# Fitting a nanobody to a LuxR-type regulator

The surface covered by this nanobody is a patch of helices and a short loop, where charged side chains lie beside exposed hydrophobic ones. It belongs to a LuxR C-terminal-related transcriptional regulator from the Vibrio harveyi group.

Target sequence, possibly one domain of the protein: KVCQGLSAIIKGDNWLSRKLLDQLVNYYKGKESNNVVDPAIEVELTRREIQVLKMLKEGGSNMEIADSLFISEHTIKSHLYNIFRKLEVKNRTQATSWAKRNL

Starting nanobody: QVQLQESGGGLVQAGGSLRLSCAASGNIHDEVVFGWYRQAPGKEREFVAGINLVNPDYADSVKGRFTISRDNAKNTVYLQMNSLKPEDTAVYYCAAFDIRTRQRYWGQGTQVTVSS

All structures and binding outcomes here are computer predictions, not measurements. Residues are numbered sequentially along each chain, with no antibody numbering scheme.

At the start, all three binding loops (CDR1, CDR2 and CDR3) reach the target, as do the nanobody's framework residues Tyr37 and Phe47. Each variant modifies the best design so far and is compared with it.

## Val33Leu, Ile99Leu and Arg102Ile

Val33 in CDR1 rests against the target's Leu69 and Phe70. In CDR3, Ile99 touches target Gln51 and Leu69, while Arg102 meets target Glu58.

This variant ranks lower, so the starting design stays. With no reliable structure for the complex, there are no new contacts to explain why.

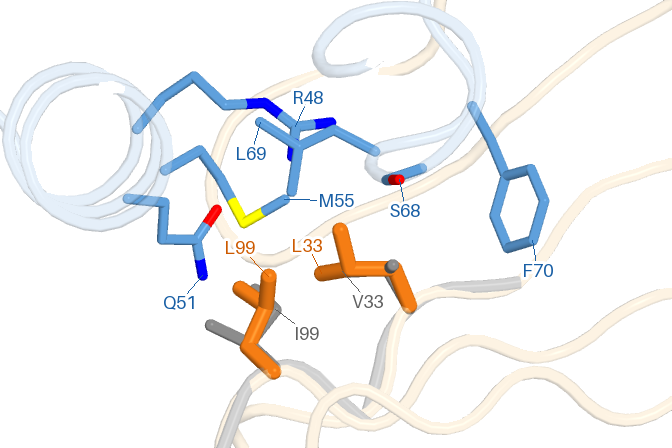
Val33Leu and Ile99Leu laid onto the earlier pose near target Gln51, Leu69 and Phe70, with old side chains gray, new ones orange and target residues blue. Throughout, dashed lines are the polar contacts of just the one model drawn; the text goes by what most predictions agree on, which may be fewer bonds.

## Val33Leu and Asn52Asp

Val33Leu, beside target Leu69 and Phe70, is now paired with a substitution at Asn52, a CDR2 residue lying against target Arg48.

The pair comes out far ahead in the prediction and is carried forward. Leu33 keeps both hydrophobic partners. Asp52 adds a salt bridge to Arg48 and a hydrogen bond to target Gln51, although the binder's Asp30 loses its salt bridge to target Arg47. Placing a negative charge beside Arg48 plausibly helps, but leucine's share cannot be separated out.

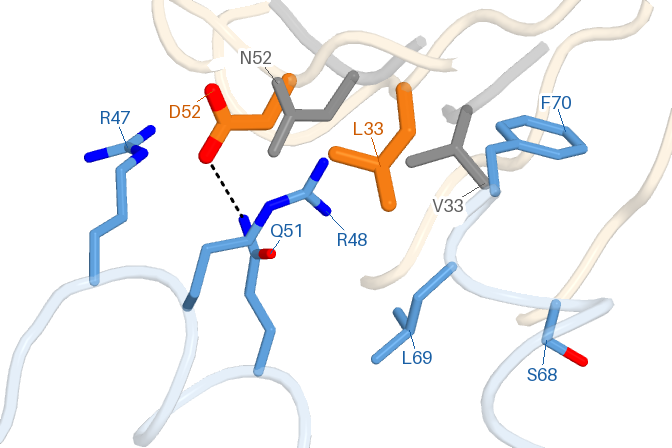
Val33Leu and Asn52Asp with target Arg48, Gln51, Leu69 and Phe70.

## Asp30Lys, Leu33Phe and Arg104Tyr

In CDR1, Asp30 now has no steady partner, and Leu33 touches target Leu69 and Phe70. Arg104 in CDR3 also touches Phe70, and holds target Asp67 through a salt bridge and a hydrogen bond to its backbone.

The result ranks far lower, and its placement is uncertain. Tyrosine cannot supply the salt bridge, and phenylalanine may crowd position 33.

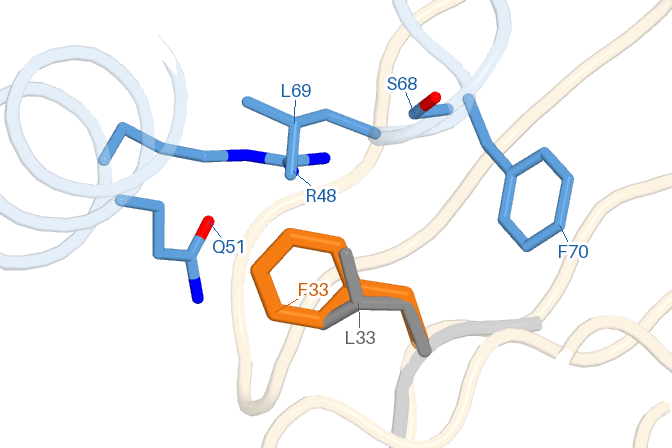
Leu33Phe overlaid on the earlier pose, near target Leu69 and Phe70.

## Asn55Lys, Ile99Glu and Arg104Trp

Asn55 in CDR2 makes a backbone hydrogen bond to target Arg48. Ile99 lies against target Gln51 and Leu69, and Arg104 pairs with target Asp67.

In the prediction, this combination falls far behind, with no dependable binding geometry. Charge may be the trouble: lysine arrives near an arginine, glutamate replaces a hydrophobic contact, and Asp67 loses its positive partner.

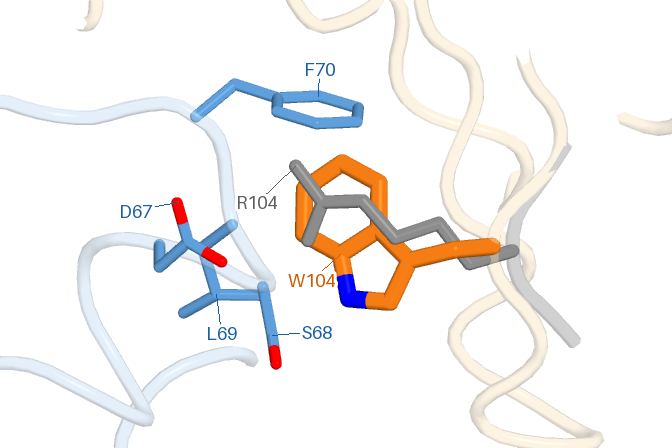
Arg104Trp superimposed on the earlier pose, beside target Asp67 and Phe70.

## Leu33Ser, Phe34Tyr and Phe97Val

All three positions border target Phe70. Leu33 also touches target Leu69, its CDR1 neighbor Phe34 only grazes the ring, and Phe97 in CDR3 extends to target Met55 and Ser68.

The variant ranks much lower. Its contacts are unresolved, but shrinking residues 33 and 97 probably strips hydrophobic cover from Phe70.

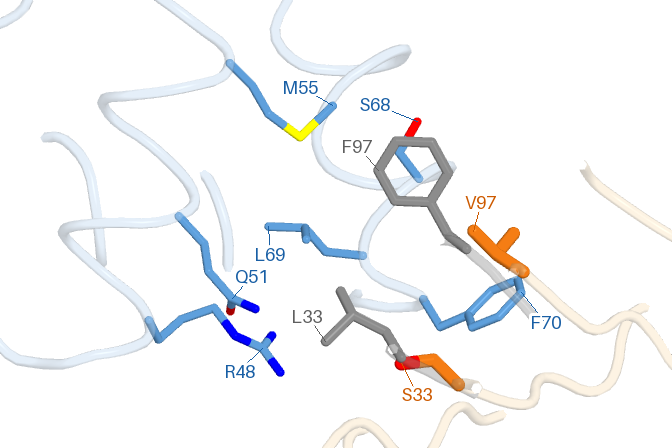
Leu33Ser and Phe97Val with target Met55, Ser68, Leu69 and Phe70.

## Asp52Phe and Phe97His

Asp52 bonds with target Arg48 and Gln51, while Phe97 sits against target Met55, Ser68 and Phe70.

Replacing both puts the design far behind in the prediction, and no trustworthy complex emerges. Losing the salt bridge is one likely cost, and a smaller, more polar ring at 97 could be another.

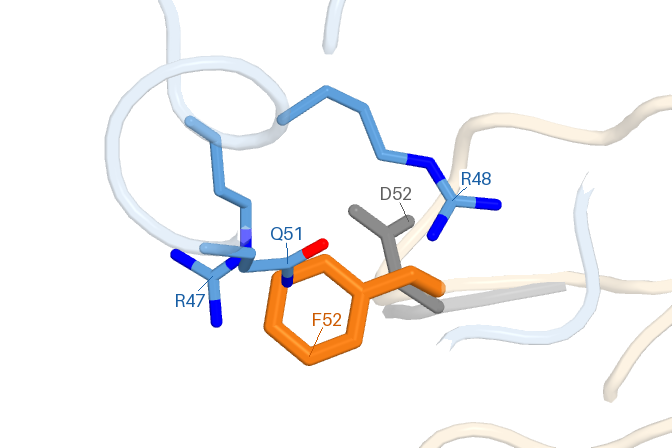
Asp52Phe laid onto the earlier pose, near target Arg47, Arg48 and Gln51.

## Phe34Tyr, Asp52His and Ala95Gly

Phe34 brushes target Phe70, Ala95 in CDR3 presses against that ring, and Asp52 pairs with target Arg48.

Together these substitutions rank far lower, leaving the nanobody's position unclear. Histidine lacks aspartate's negative charge, and glycine removes a methyl group beside Phe70, so either could contribute.

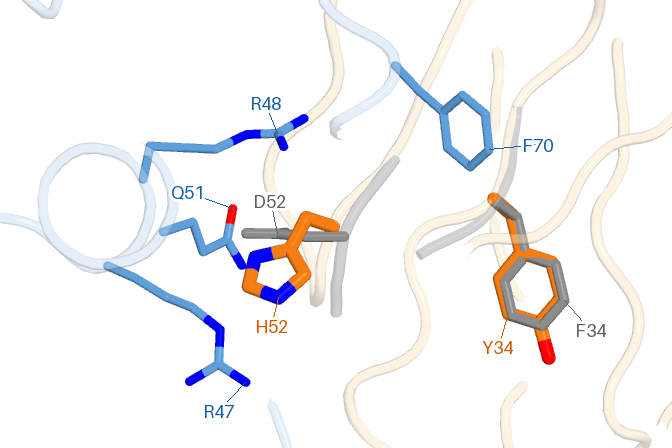
Asp52His and Phe34Tyr overlaid on the earlier pose, with target Arg48, Gln51 and Phe70.

## Ile99Leu and Thr101Ile

Within CDR3, Ile99 contacts target Gln51 and Leu69, whereas Thr101 makes no lasting contact with the target.

This variant ranks higher and becomes the best design so far. Leu99 keeps Gln51 and trades Leu69 for target Met55, while Ile101 still has no steady partner. Leucine's different branching may suit this helical surface, though an indirect effect of Ile101 on the loop is also possible.

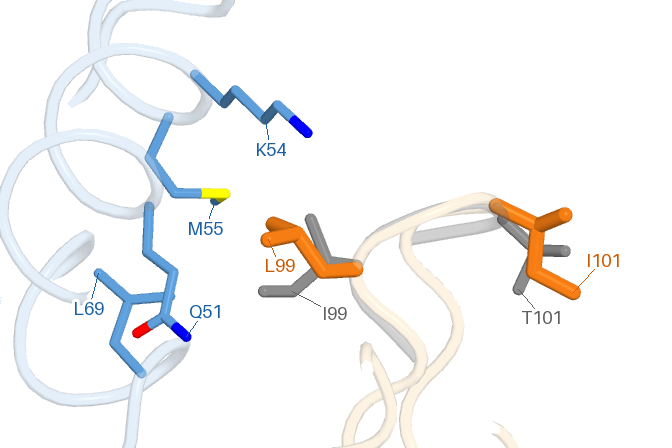
Ile99Leu and Thr101Ile with target Gln51, Met55 and Leu69.

## Leu33Phe, Phe34Tyr and Asp57Glu

Leu33 meets target Leu69 and Phe70, with Phe34 at the ring's edge. Asp57 in CDR2 touches target Ile71 and Thr75, and hydrogen bonds to Thr75 and to both the side chain and backbone of target Ser72.

The design comes out well behind in the prediction and cannot be placed reliably. All three side chains grow, and glutamate's extra carbon may push its carboxylate out of that hydrogen bond network.

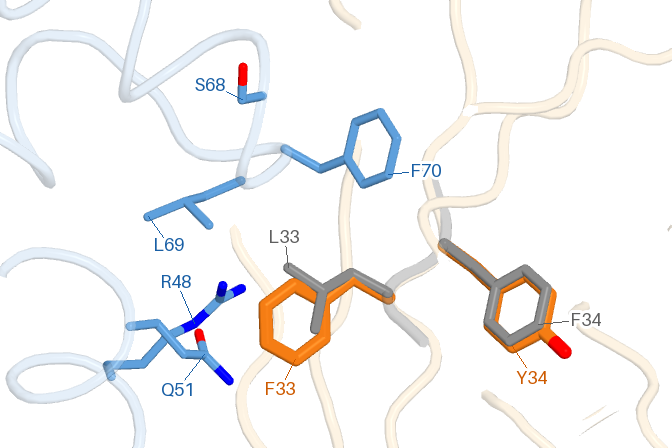
Leu33Phe and Phe34Tyr superimposed on the earlier pose, near target Leu69 and Phe70.

## Leu33Glu and Asp57Ile

Leu33 makes hydrophobic contact with target Leu69 and Phe70, and Asp57 makes polar bonds to target Ser72 and Thr75.

Reversing their characters gives a variant that ranks far lower. The geometry is uncertain, but a charge probably sits poorly against Leu69 and Phe70, and isoleucine's side chain cannot hydrogen bond.

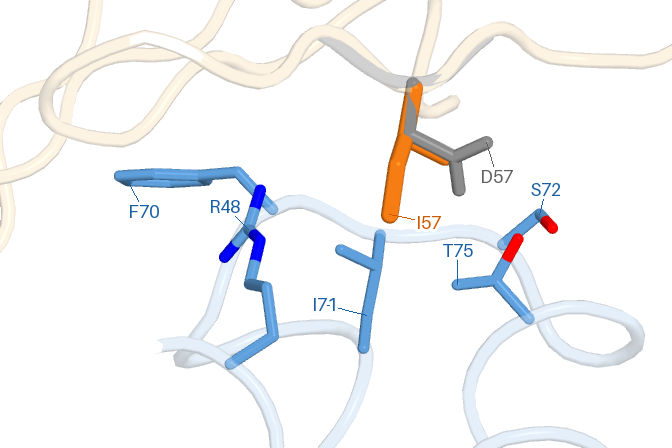
Asp57Ile laid onto the earlier pose, beside target Ile71, Ser72 and Thr75.

## Arg102Ile, Gln103Glu and Arg104Lys

In CDR3, Arg102 now forms a salt bridge with target Glu58 and a hydrogen bond to the backbone of target Lys54. Gln103 has no steady partner, and Arg104 engages target Asp67 and Phe70.

The trio comes out ahead in the prediction and is kept. Lys104 preserves the salt bridge and backbone hydrogen bond to Asp67 and still touches Phe70. Ile102 rests on Glu58 without arginine's polar bonds, and Glu103 finds no lasting contact, so the contacts do not explain the gain.

The best design so far now includes Val33Leu, Ile99Leu and Arg102Ile, which together rank lower on the starting sequence. Their effect evidently depends on the residues around them.

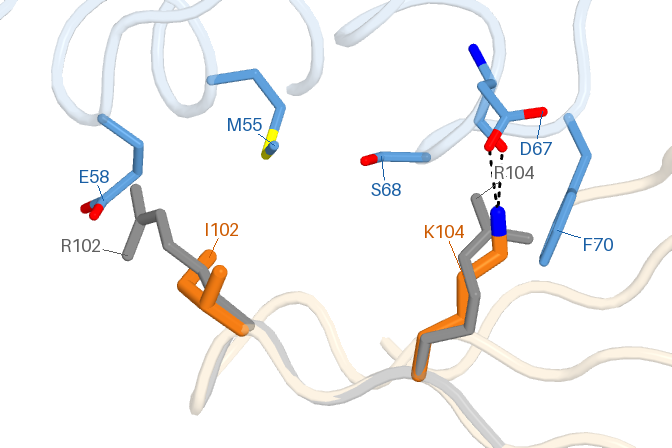
Arg104Lys and Arg102Ile near target Glu58, Asp67 and Phe70, with the old binder laid onto the new pose.

## Ala96Gly and Phe97Tyr

Ala96 in CDR3 has only glancing contact with target Phe70, while Phe97 lies across target Met55, Ser68 and Phe70.

These small changes rank far lower and yield no convincing arrangement. Tyrosine's hydroxyl may not fit the site, or glycine may loosen the loop.

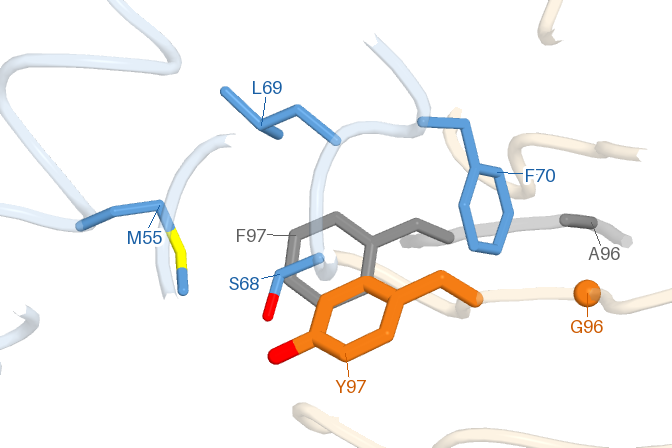
Phe97Tyr and Ala96Gly with target Met55, Ser68 and Phe70.

## Phe34Leu and Asp52Ala

Phe34 skims target Phe70, and Asp52 links to target Arg48 and Gln51.

The prediction puts this variant far behind, without a settled pose. Alanine adds no bulk, so the missing carboxylate is a likelier cause than crowding. Leu34 could also disturb the nanobody's own packing.

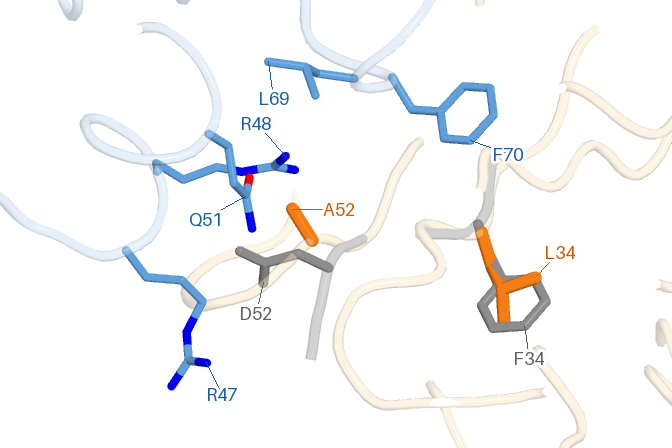
Asp52Ala and Phe34Leu overlaid on the earlier pose, with target Arg48, Gln51 and Phe70.

## Gly50Ser and Leu99Phe

Gly50 in CDR2 lies just within reach of target Arg48 and Phe70. Leu99 now nestles against target Gln51, Lys54 and Met55.

With both enlarged, the design ranks much lower. Crowding at either site is a reasonable guess, though there is no firm structure to support it.

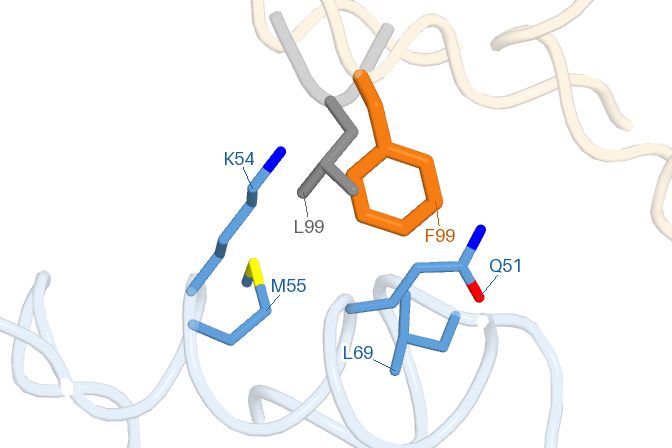
Leu99Phe with target Gln51, Lys54 and Met55.

## Asp57Thr and Phe97Asn

Asp57 hydrogen bonds to target Ser72 and Thr75, and Phe97 covers target Met55, Ser68 and Phe70.

This pair comes out far behind in the prediction, with its binding mode in doubt. Threonine probably cannot reproduce the carboxylate's bonds, and asparagine offers little of the ring's hydrophobic surface.

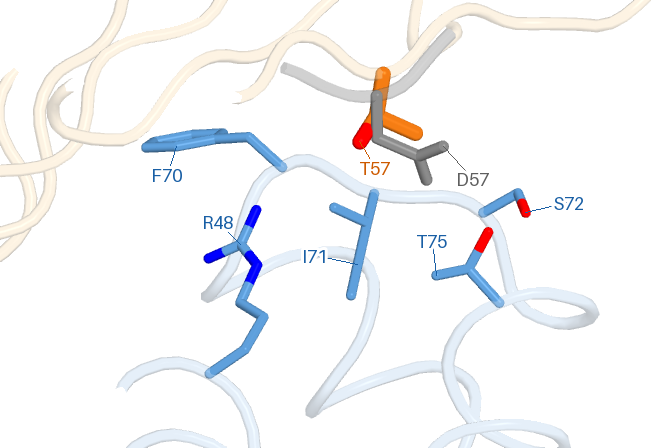
Asp57Thr with target Ile71, Ser72 and Thr75.

## Phe97Ile and Ile102Met

Phe97 spans target Met55, Ser68 and Phe70, while Ile102 touches target Glu58.

The variant ranks far lower. Ile97 retains Ser68 and Phe70 but loses Met55, which Met102 now contacts in place of Glu58. Elsewhere, binder Glu31 switches its salt bridge from target Lys54 to Arg47, and binder Leu99 gains target Leu69. The binder's Leu33 and Asp52 stop packing against target Phe70 and Arg48, respectively. These scattered changes suggest a shifted interface, perhaps because isoleucine cannot fill the ring's space.

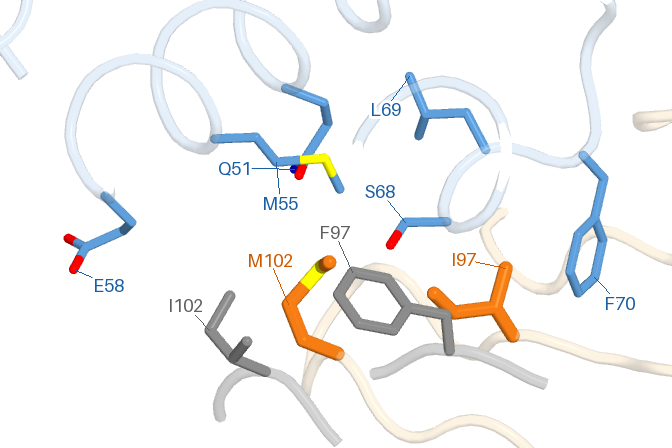
Phe97Ile and Ile102Met with target Met55, Glu58, Ser68 and Phe70.

## The resulting design

The best design overall carries Val33Leu, Asn52Asp, Ile99Leu, Thr101Ile, Arg102Ile, Gln103Glu and Arg104Lys. It ranks far higher than the start, and its interface is predicted with confidence.

Final nanobody: QVQLQESGGGLVQAGGSLRLSCAASGNIHDEVLFGWYRQAPGKEREFVAGIDLVNPDYADSVKGRFTISRDNAKNTVYLQMNSLKPEDTAVYYCAAFDLRIIEKYWGQGTQVTVSS

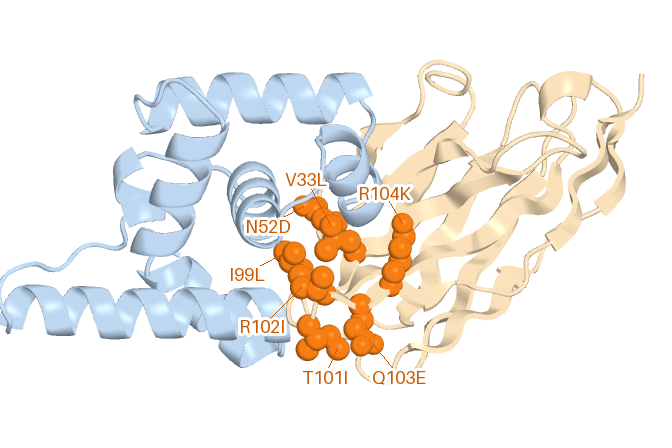
The whole final complex, with the target pale blue, the binder pale orange and side chains that differ from the start as orange spheres.

## What this target wants from a binder

The predictions favor a close hydrophobic fit around target Phe70, supplied by the binder's Leu33, Tyr37, Phe47, Ala95 and Phe97. Nearby, a medium-sized aliphatic residue, binder Leu99, suits target Gln51, Lys54 and Met55. The binder's Leu53 extends the packing to target Trp15 and Arg47, and its Ile102 to target Glu58.

Around that center, they favor matched polar partners: aspartate at 52 for target Arg48 and Gln51, aspartate at 57 for target Ser72 and Thr75, and a positive side chain at 104 for target Asp67. Binder Tyr37 also hydrogen bonds to Asp67, and binder Glu31 pairs with target Lys54.

Because every variant combines substitutions, the warnings are inferences. The predictions argue against aromatic or polar residues at 33, glutamate or phenylalanine at 99, and aromatics at 104. They also favor keeping the binder's Phe34, Asp52, Asp57 and Phe97, since every variant that replaces one of them ranks far lower.